# Shaping a nanobody against ATP synthase subunit epsilon

A loop glutamate, hydrogen-bonded to a run of nanobody residues in the starting model, marks this site on ATP synthase F0F1 subunit epsilon from Thermosipho. Around it lie aspartates and hydrophobic side chains. Every structure and every verdict on binding here comes from computed prediction, not measurement.

Target sequence: MRLKIYYPNGLYFDKEVDIVTVRTEVGEMGILKDRAPIIAKLKVDKVIAKKNDEKFEYIVDDGFLHCDGENVIIITEDVKDEINPHEYLGG

Starting nanobody: QVQLVESGGGLVQAGGSLRLSCAASRRIFDNYRMAWFRQAPGKEREFVAKIGRLFGFPTYGDSVKGRFTISRDNAEYLVYLQMDSLKPEDTAVYYCAAIKFFRRRLSENSADYWGQGTQVTVSS

This is the structural model for those sequences.
Amino acid sequence: MRLKIYYPNGLYFDKEVDIVTVRTEVGEMGILKDRAPIIAKLKVDKVIAKKNDEKFEYIVDDGFLHCDGENVIIITEDVKDEINPHEYLGG
Amino acid sequence: QVQLVESGGGLVQAGGSLRLSCAASRRIFDNYRMAWFRQAPGKEREFVAKIGRLFGFPTYGDSVKGRFTISRDNAEYLVYLQMDSLKPEDTAVYYCAAIKFFRRRLSENSADYWGQGTQVTVSS
């Protein structure tokens, strides 16, 4: 399935992935191919994607996720790499 | 220099309502997440509410969720805090704050700019 992450400066991430893990207002969610369509409001938290042995980790600001079974689209006010979690993750 | 100015504080009876306003410069309003914090006597300053820059998504502290509403007026560079069903424990100095960088949890250390604060007193 294809993960795309959009923020105000454009397309931040666009790759084929096996699983996307996000945190929503109602809890943590793992998204696999052929999941039933969903729209969810994201928490300001981690987005984790994996393709085989490769792992992609990001922190997203406020936003939402749309999944149609083949595409996972995240639209967020801001996004960054998780290089230093203590600096970007408050108490 | 003072870049955030709160108004609308006062004395109100329990169960009542009050609306706070925060005036910000265009630069701060357009580039920062706007938030409200409060500090009761003898307590640390605590997060009350935040509103996003672009989508305007609100986030609330657990103690005020369902009772308080944050909103913004983009034309006038104003942020509001509508406080309904007020309780004596809501008595505090309320501060407008501007936050440059997003974080999972917001604390006093998250804010880059502060207003002078406005007193809210809720009588029983």
């Amino acid at each position: 399935m294809r993960l795309k992450i959009y923020y105000p400066n454009g397309l931040y991430f666009d790759k084929e992935v096996d699983i996307v893990t996000v945190r929503t207002e109602v809890g943590e969610m793992g998204i696999l191919k052929d999941r039933a369509p969903i729209i969810a409001k994201l928490k300001v938290d981690k987005v984790i994607a994996k393709k085989n042995d490769e792992k992609f980790e990001y922190i997203v600001d406020d936003g939402f996720l749309h999944c149609d079974g083949e595409n996972v689209i995240i639209i967020t006010e801001d996004v960054k790499d998780e290089i230093n979690p203590h600096e970007y993750l408050g108490g | 220099q003072v870049q955030l100015v709160e108004s609308g504080g006062g004395l109100v009876q329990a169960g009542g309502s009050l609306r706070l306003s925060c005036a910000a410069s265009r630069r701060i309003f357009d580039n920062y997440r706007m938030a409200w914090f409060r500090q009761a006597p003898g307590k640390e300053r605590e997060f009350v509410a935040k509103i996003g820059r672009l989508f305007g998504f609100p986030t609330y502290g657990d103690s005020v969720k369902g009772r308080f509403t944050i909103s913004r007026d983009n034309a006038e560079y104003l942020v509001y805090l509508q406080m309904d069903s007020l309780k004596p424990e809501d008595t505090a100095v309320y501060y407008c704050a501007a936050i440059k960088f997003f974080r999972r949890r917001l604390s006093e250390n998250s804010a880059d700019y502060w207003g002078q604060g406005t007193q809210v007193t809720v009588s029983s």

Numbering is sequential along each chain, not by an antibody scheme. Initially, the binder's CDR2 loop meets that glutamate, target Glu77, while CDR3 lies against target Ile59, Val60 and Val79. Each round makes substitutions in the binder and is compared with the parent sequence, the best design so far.

## Round 1: L54Y/L106G

Binder Leu54 rests on target Pro8 and Glu77, with a backbone hydrogen bond to the latter; binder Leu106 has no steady contact. What do tyrosine and glycine do in their places?

Result: Predicted binding is reduced, and the variant cannot be placed reliably. Tyrosine may be too bulky, or glycine may loosen CDR3.

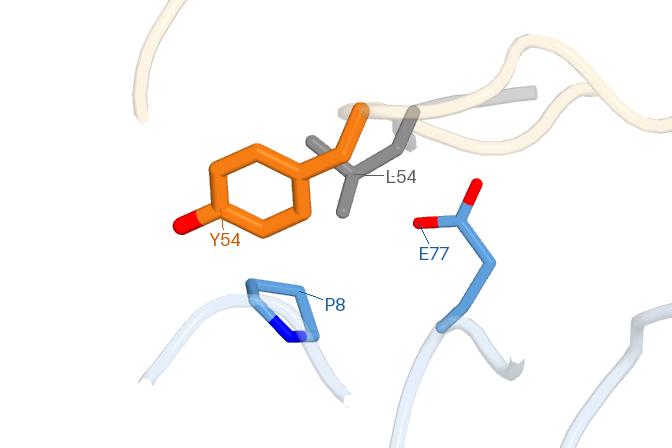
L54Y beside target Pro8 and Glu77, with the old side chain gray, the new one orange and target residues blue. These views use one predicted model apiece and draw its polar contacts as dashes; some don't hold up in repeat predictions, and the text doesn't count them.

## Round 2: R53H

Binder Arg53 makes a backbone hydrogen bond to target Glu77. Can histidine stand in?

Result: The variant is a poorer predicted binder, with an uncertain position. Histidine is mostly neutral, so attraction to this acidic surface may weaken.

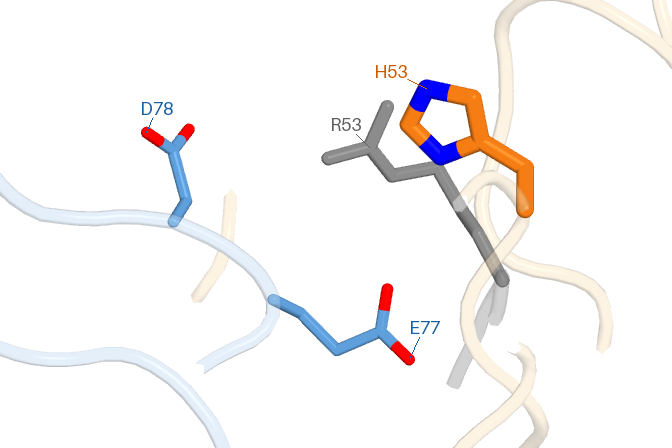
R53H near target Glu77 and Asp78.

## Round 3: R53V

How does valine fare in place of the same arginine, beside target Glu77?

Result: Predicted binding is again reduced, and no dependable complex emerges. Both replacements give up a long, positive side chain, suggesting that it matters beyond the backbone bond.

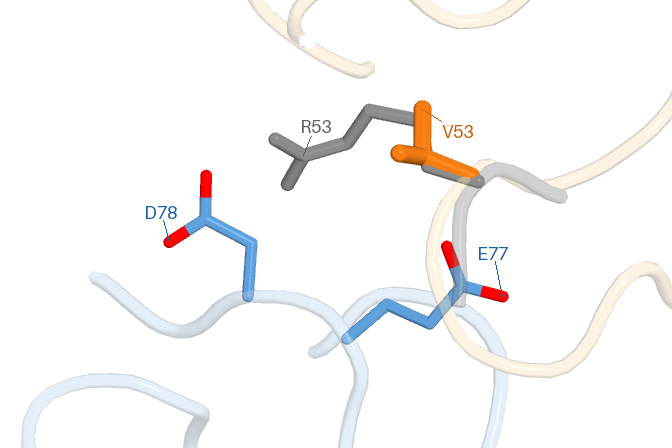
R53V near target Glu77 and Asp78.

## Round 4: K50H/L54K/R104F

Binder Lys50 and Arg104 form salt bridges with target Asp62 and Asp45 respectively, while binder Leu54 touches target Pro8 and Glu77. What if all three change?

Result: The combination is predicted to be damaging. Its contacts are unresolved; losing the salt bridges is a plausible cause, but no substitution is isolated.

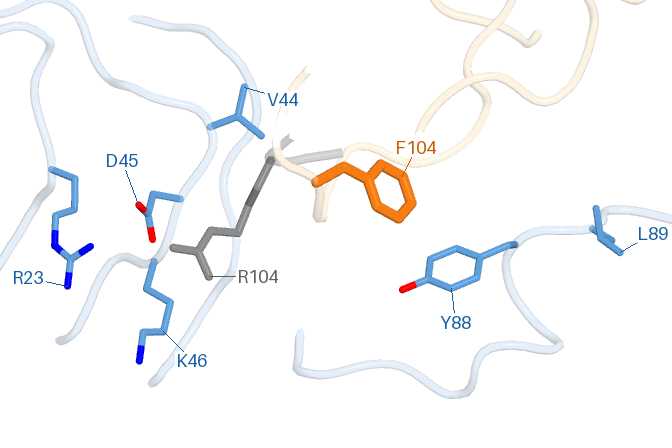
R104F among target residues including Val44, Asp45 and Tyr88.

## Round 5: F55W

Binder Phe55 lies against target Gly63, Ile75, Thr76 and Glu77. Does a larger aromatic suit this CDR2 position?

Result: Predicted binding is greatly reduced. No convincing arrangement is found, perhaps because tryptophan's double ring exceeds the available space.

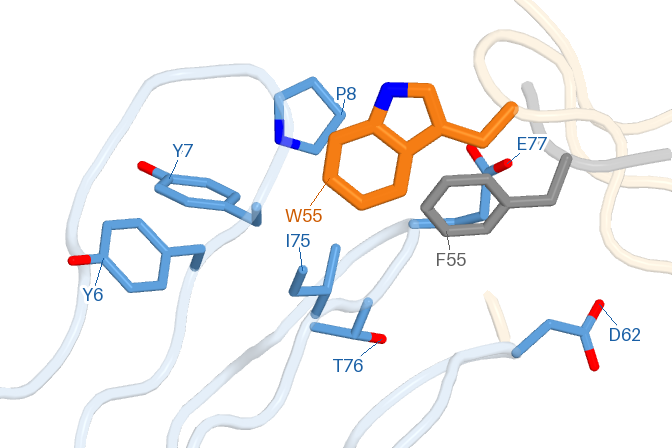
F55W with target residues including Tyr7, Pro8, Ile75 and Glu77.

## Round 6: F102Y

In CDR3, binder Phe102 nestles among target Val44, Ile59, Val60, Asp61, Asp78, Val79 and Lys80. What does adding a hydroxyl do?

Result: This is a poorer predicted binder, without a reliable placement. Burying a polar group among hydrophobic side chains may be costly.

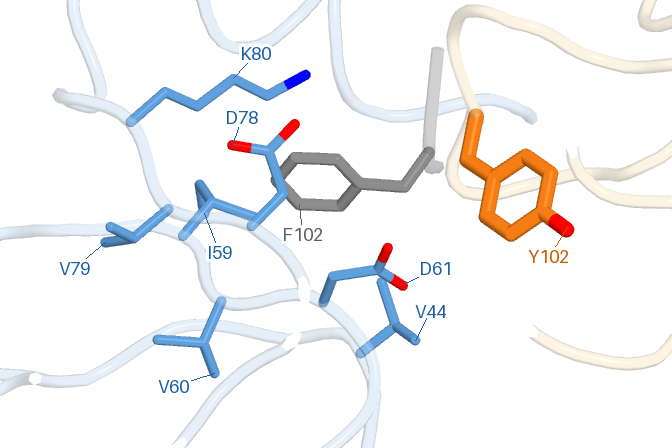
F102Y laid onto the parent's pose, with target residues including Ile59, Val60 and Val79.

## Round 7: L54P/F101M/N109G

Binder Leu54 contacts target Pro8 and Glu77, whereas Phe101 and Asn109 in CDR3 have no steady partners. How do proline, methionine and glycine compare?

Result: Predicted binding is improved, and all three enter the parent sequence. Binder Pro54 still touches target Pro8, and binder Gly56 now makes a backbone hydrogen bond to target Glu77. Binder Met101 grazes target Asp61 and Asp78, and binder Gly109 brushes target Gly91. Binder Phe55 trades target Gly63 for Tyr7 and Pro8, while binder Arg33 loses its bridge to target Asp78. Proline may favorably reshape CDR2, though the credit cannot be divided.

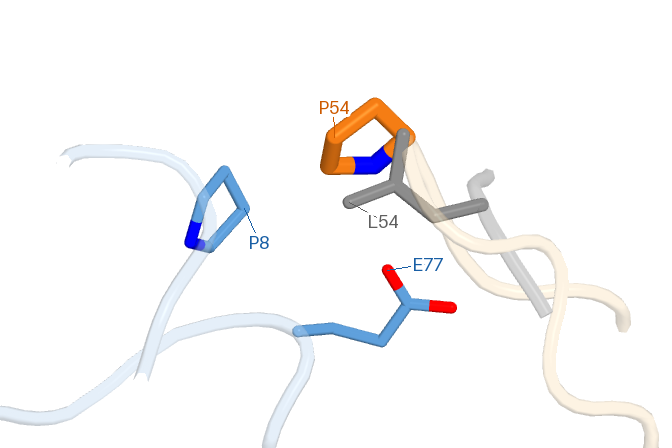
L54P beside target Pro8 and Glu77.

## Round 8: F102W

Binder Phe102 still sits against target Ile59, Val60 and Val79, now with a backbone hydrogen bond to target Asp61. How does tryptophan fare here?

Result: It is predicted to be very damaging, leaving the complex ill defined. Together with tyrosine's outcome, this suggests a pocket closely matched to phenylalanine.

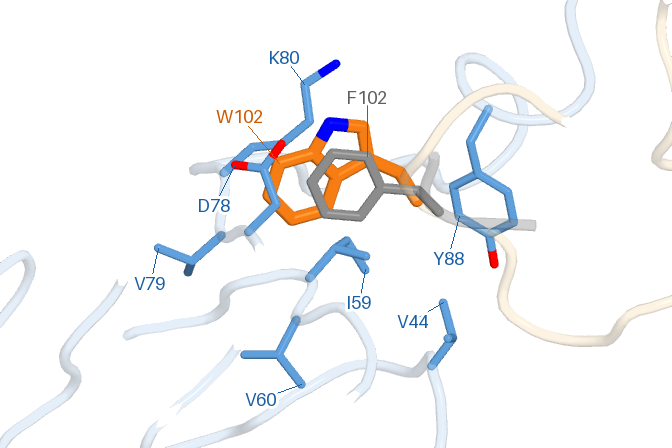
F102W among target residues including Ile59, Val79 and Tyr88.

## Round 9: G52Y/R105E

Binder Gly52 only skims target Glu77, and binder Arg105 has no lasting contact. What follows from adding a ring at one and reversing the charge at the other?

Result: The variant is a much poorer predicted binder, with no trustworthy geometry. Tyrosine could crowd CDR2, and glutamate could be repelled by the acidic site.

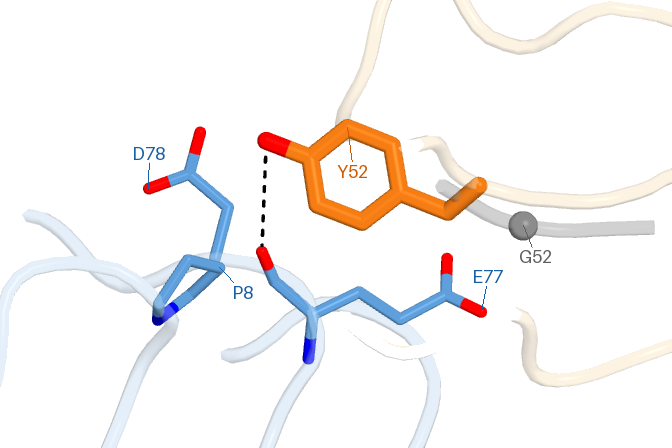
G52Y near target Pro8, Glu77 and Asp78.

## Round 10: P54I/F57H/F102M

Binder Pro54 touches target Pro8, binder Phe57 covers target Asp62 to Phe64 and Ile75 to Glu77, and binder Phe102 occupies the pocket by target Val79. Can other side chains serve?

Result: Predicted binding is sharply reduced, and the new contacts are uncertain. Removing two well-packed phenyl rings is a likely cause, although losing proline may contribute.

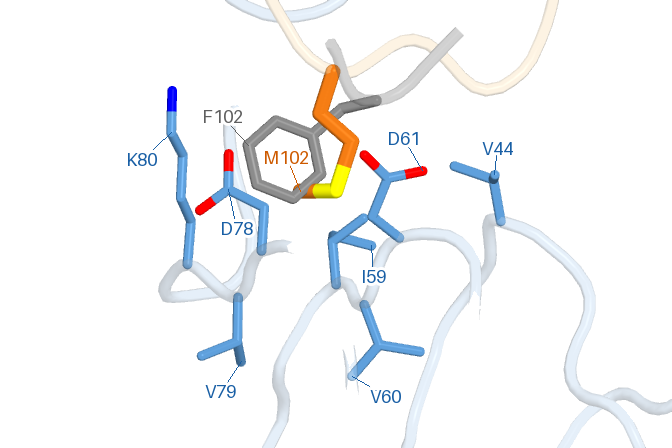
F102M among target residues including Ile59, Val60 and Val79.

## Round 11: P54D/R105N

Binder Pro54 leans on target Pro8, while binder Arg105 lacks a steady partner. What do aspartate and asparagine bring?

Result: The pair is predicted to be advantageous and is carried forward. Binder Asp54 keeps the contact with target Pro8 and adds a backbone hydrogen bond to target Glu77, despite their like charges. Binder Asn105 just reaches target Gly91. Binder Arg53 gains a salt bridge to target Asp78, binder Met101 settles against target Asp61, and binder Thr59 shifts its hydrogen bond from target Asp62 to Lys41. These adjustments may outweigh the repulsion, but neither substitution is tested alone.

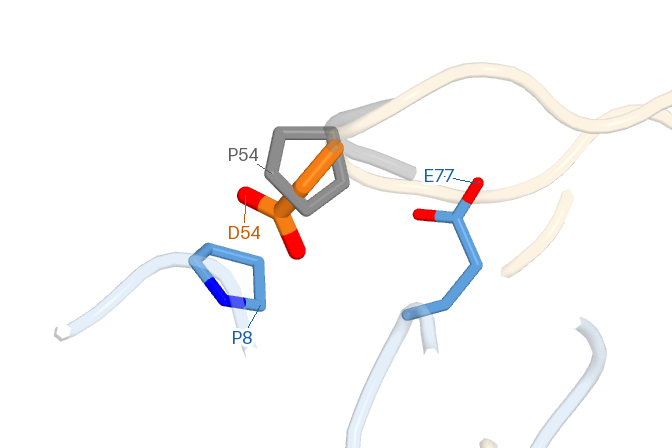
P54D beside target Pro8 and Glu77.

## Round 12: R53T/F57M

Binder Arg53 now pairs with target Asp78, and binder Phe57 lies across a patch including target Phe64 and Ile75. What happens with threonine and methionine?

Result: A far poorer predicted binder results, with no clear docking position. Losing a salt bridge, a flat packing surface, or both could explain it.

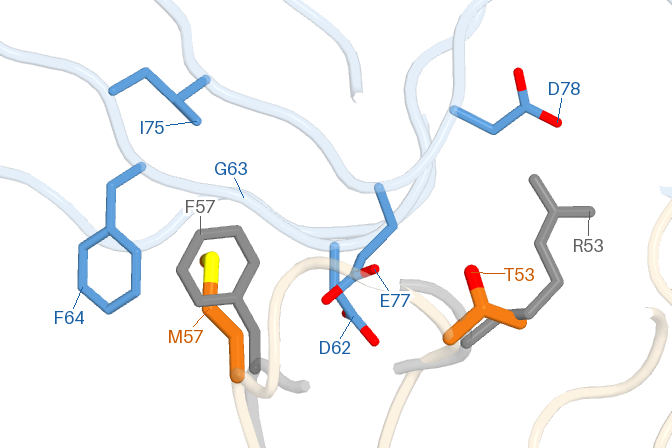
R53T/F57M laid onto the parent's pose, with target residues including Phe64, Ile75 and Asp78.

## Round 13: G52R/P58Y

Binder Gly52 lightly touches target Glu77, and binder Pro58 has a backbone hydrogen bond to target Lys41. How does CDR2 respond to larger residues?

Result: Predicted binding is strongly reduced, and the model settles on no reliable fit. Glycine and proline both influence backbone shape, so either replacement might distort the loop.

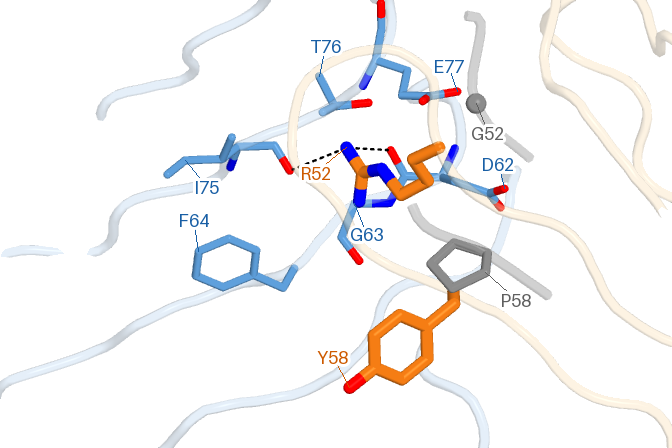
G52R/P58Y with target residues including Asp62, Phe64 and Glu77.

## Round 14: N105K

Binder Asn105 has only a glancing contact with target Gly91. Does lysine make a difference?

Result: Predicted binding is essentially unchanged, and the parent sequence keeps asparagine. The lysine finds no steady partner, consistent with a peripheral position.

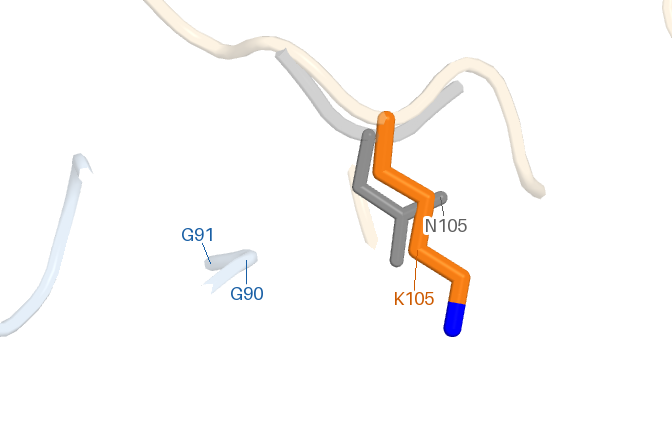
N105K near target Gly90 and Gly91.

## Round 15: R33K

In CDR1, binder Arg33 forms a salt bridge with target Asp61. What does the same charge on a smaller side chain do?

Result: This variant is a better predicted binder and becomes the parent sequence. Binder Lys33 bridges both target Asp61 and Asp62, perhaps because its compact charged tip fits between them. Binder Phe57 also picks up target Thr76, and binder Arg104 no longer sits close to the like-charged target Arg23.

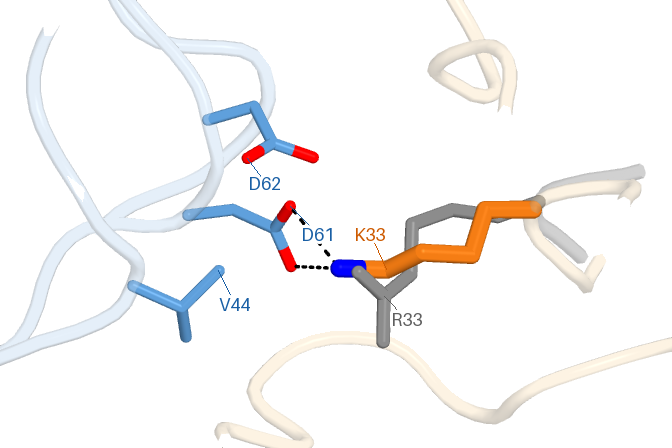
R33K with target Val44, Asp61 and Asp62.

## Round 16: G52R/N105K

Binder Gly52 and Asn105 make faint contacts with target Glu77 and Gly90 respectively. What if both become positive?

Result: The pair is predicted to be highly damaging, and its placement is unresolved. Since N105K alone was tolerated in the previous parent sequence, G52R is the likelier cause, probably through crowding or loop distortion.

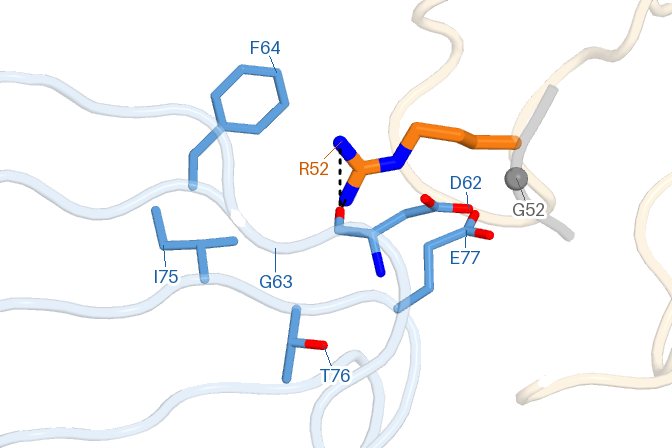
G52R with target residues including Asp62, Ile75 and Glu77.

## Round 17: K33D/R103K/R104Y

Binder Lys33 bridges target Asp61 and Asp62, and binder Arg103 brushes target Val44 and Gly90. Binder Arg104 rests on target Val44 and pairs with target Asp45. How does changing these basic residues play out?

Result: Predicted binding is greatly reduced, with no credible complex. Aspartate would face like charges and tyrosine cannot keep a salt bridge, but their separate effects are unknown.

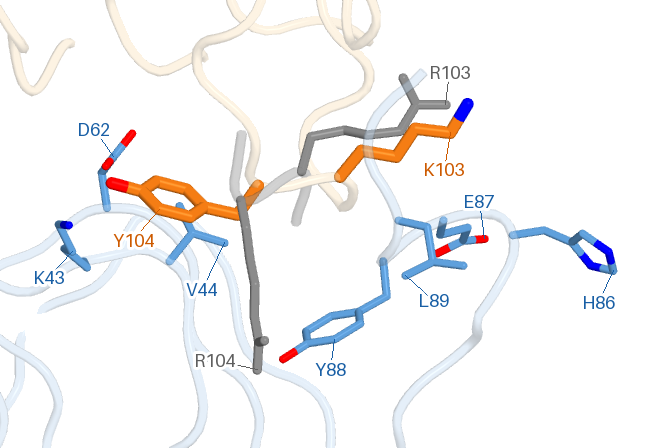
R103K/R104Y laid onto the parent's pose, with target residues including Val44, Asp62 and Tyr88.

## The resulting design

The best design comes from round 15. It carries R33K/L54D/F101M/R105N/N109G and is a far better predicted binder than the start.

Final nanobody: QVQLVESGGGLVQAGGSLRLSCAASRRIFDNYKMAWFRQAPGKEREFVAKIGRDFGFPTYGDSVKGRFTISRDNAEYLVYLQMDSLKPEDTAVYYCAAIKMFRRNLSEGSADYWGQGTQVTVSS

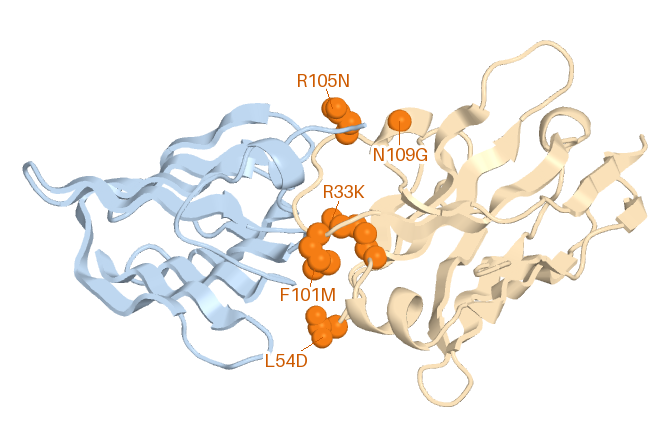
The whole final complex, with the target pale blue, the binder pale orange and side chains that differ from the start as orange spheres.

## What this target wants

The predictions favor positive side chains facing the target's aspartates: binder Lys33 at target Asp61 and Asp62, binder Lys50 at target Asp62, binder Arg53 at target Asp78, and binder Arg104 at target Asp45. At position 33, lysine is preferred to arginine.

They also favor phenylalanine at binder positions 55 and 102, and probably 57, which changes only alongside other residues. Binder residues 54 to 57 hold target Glu77 through backbone hydrogen bonds, so CDR2 shape appears important. Proline and aspartate at 54 each feature in improved combinations.

The models argue against enlarging binder Phe55 or Phe102, placing bulky residues at binder Gly52, and removing or reversing the positive charges that meet the target's acidic surface.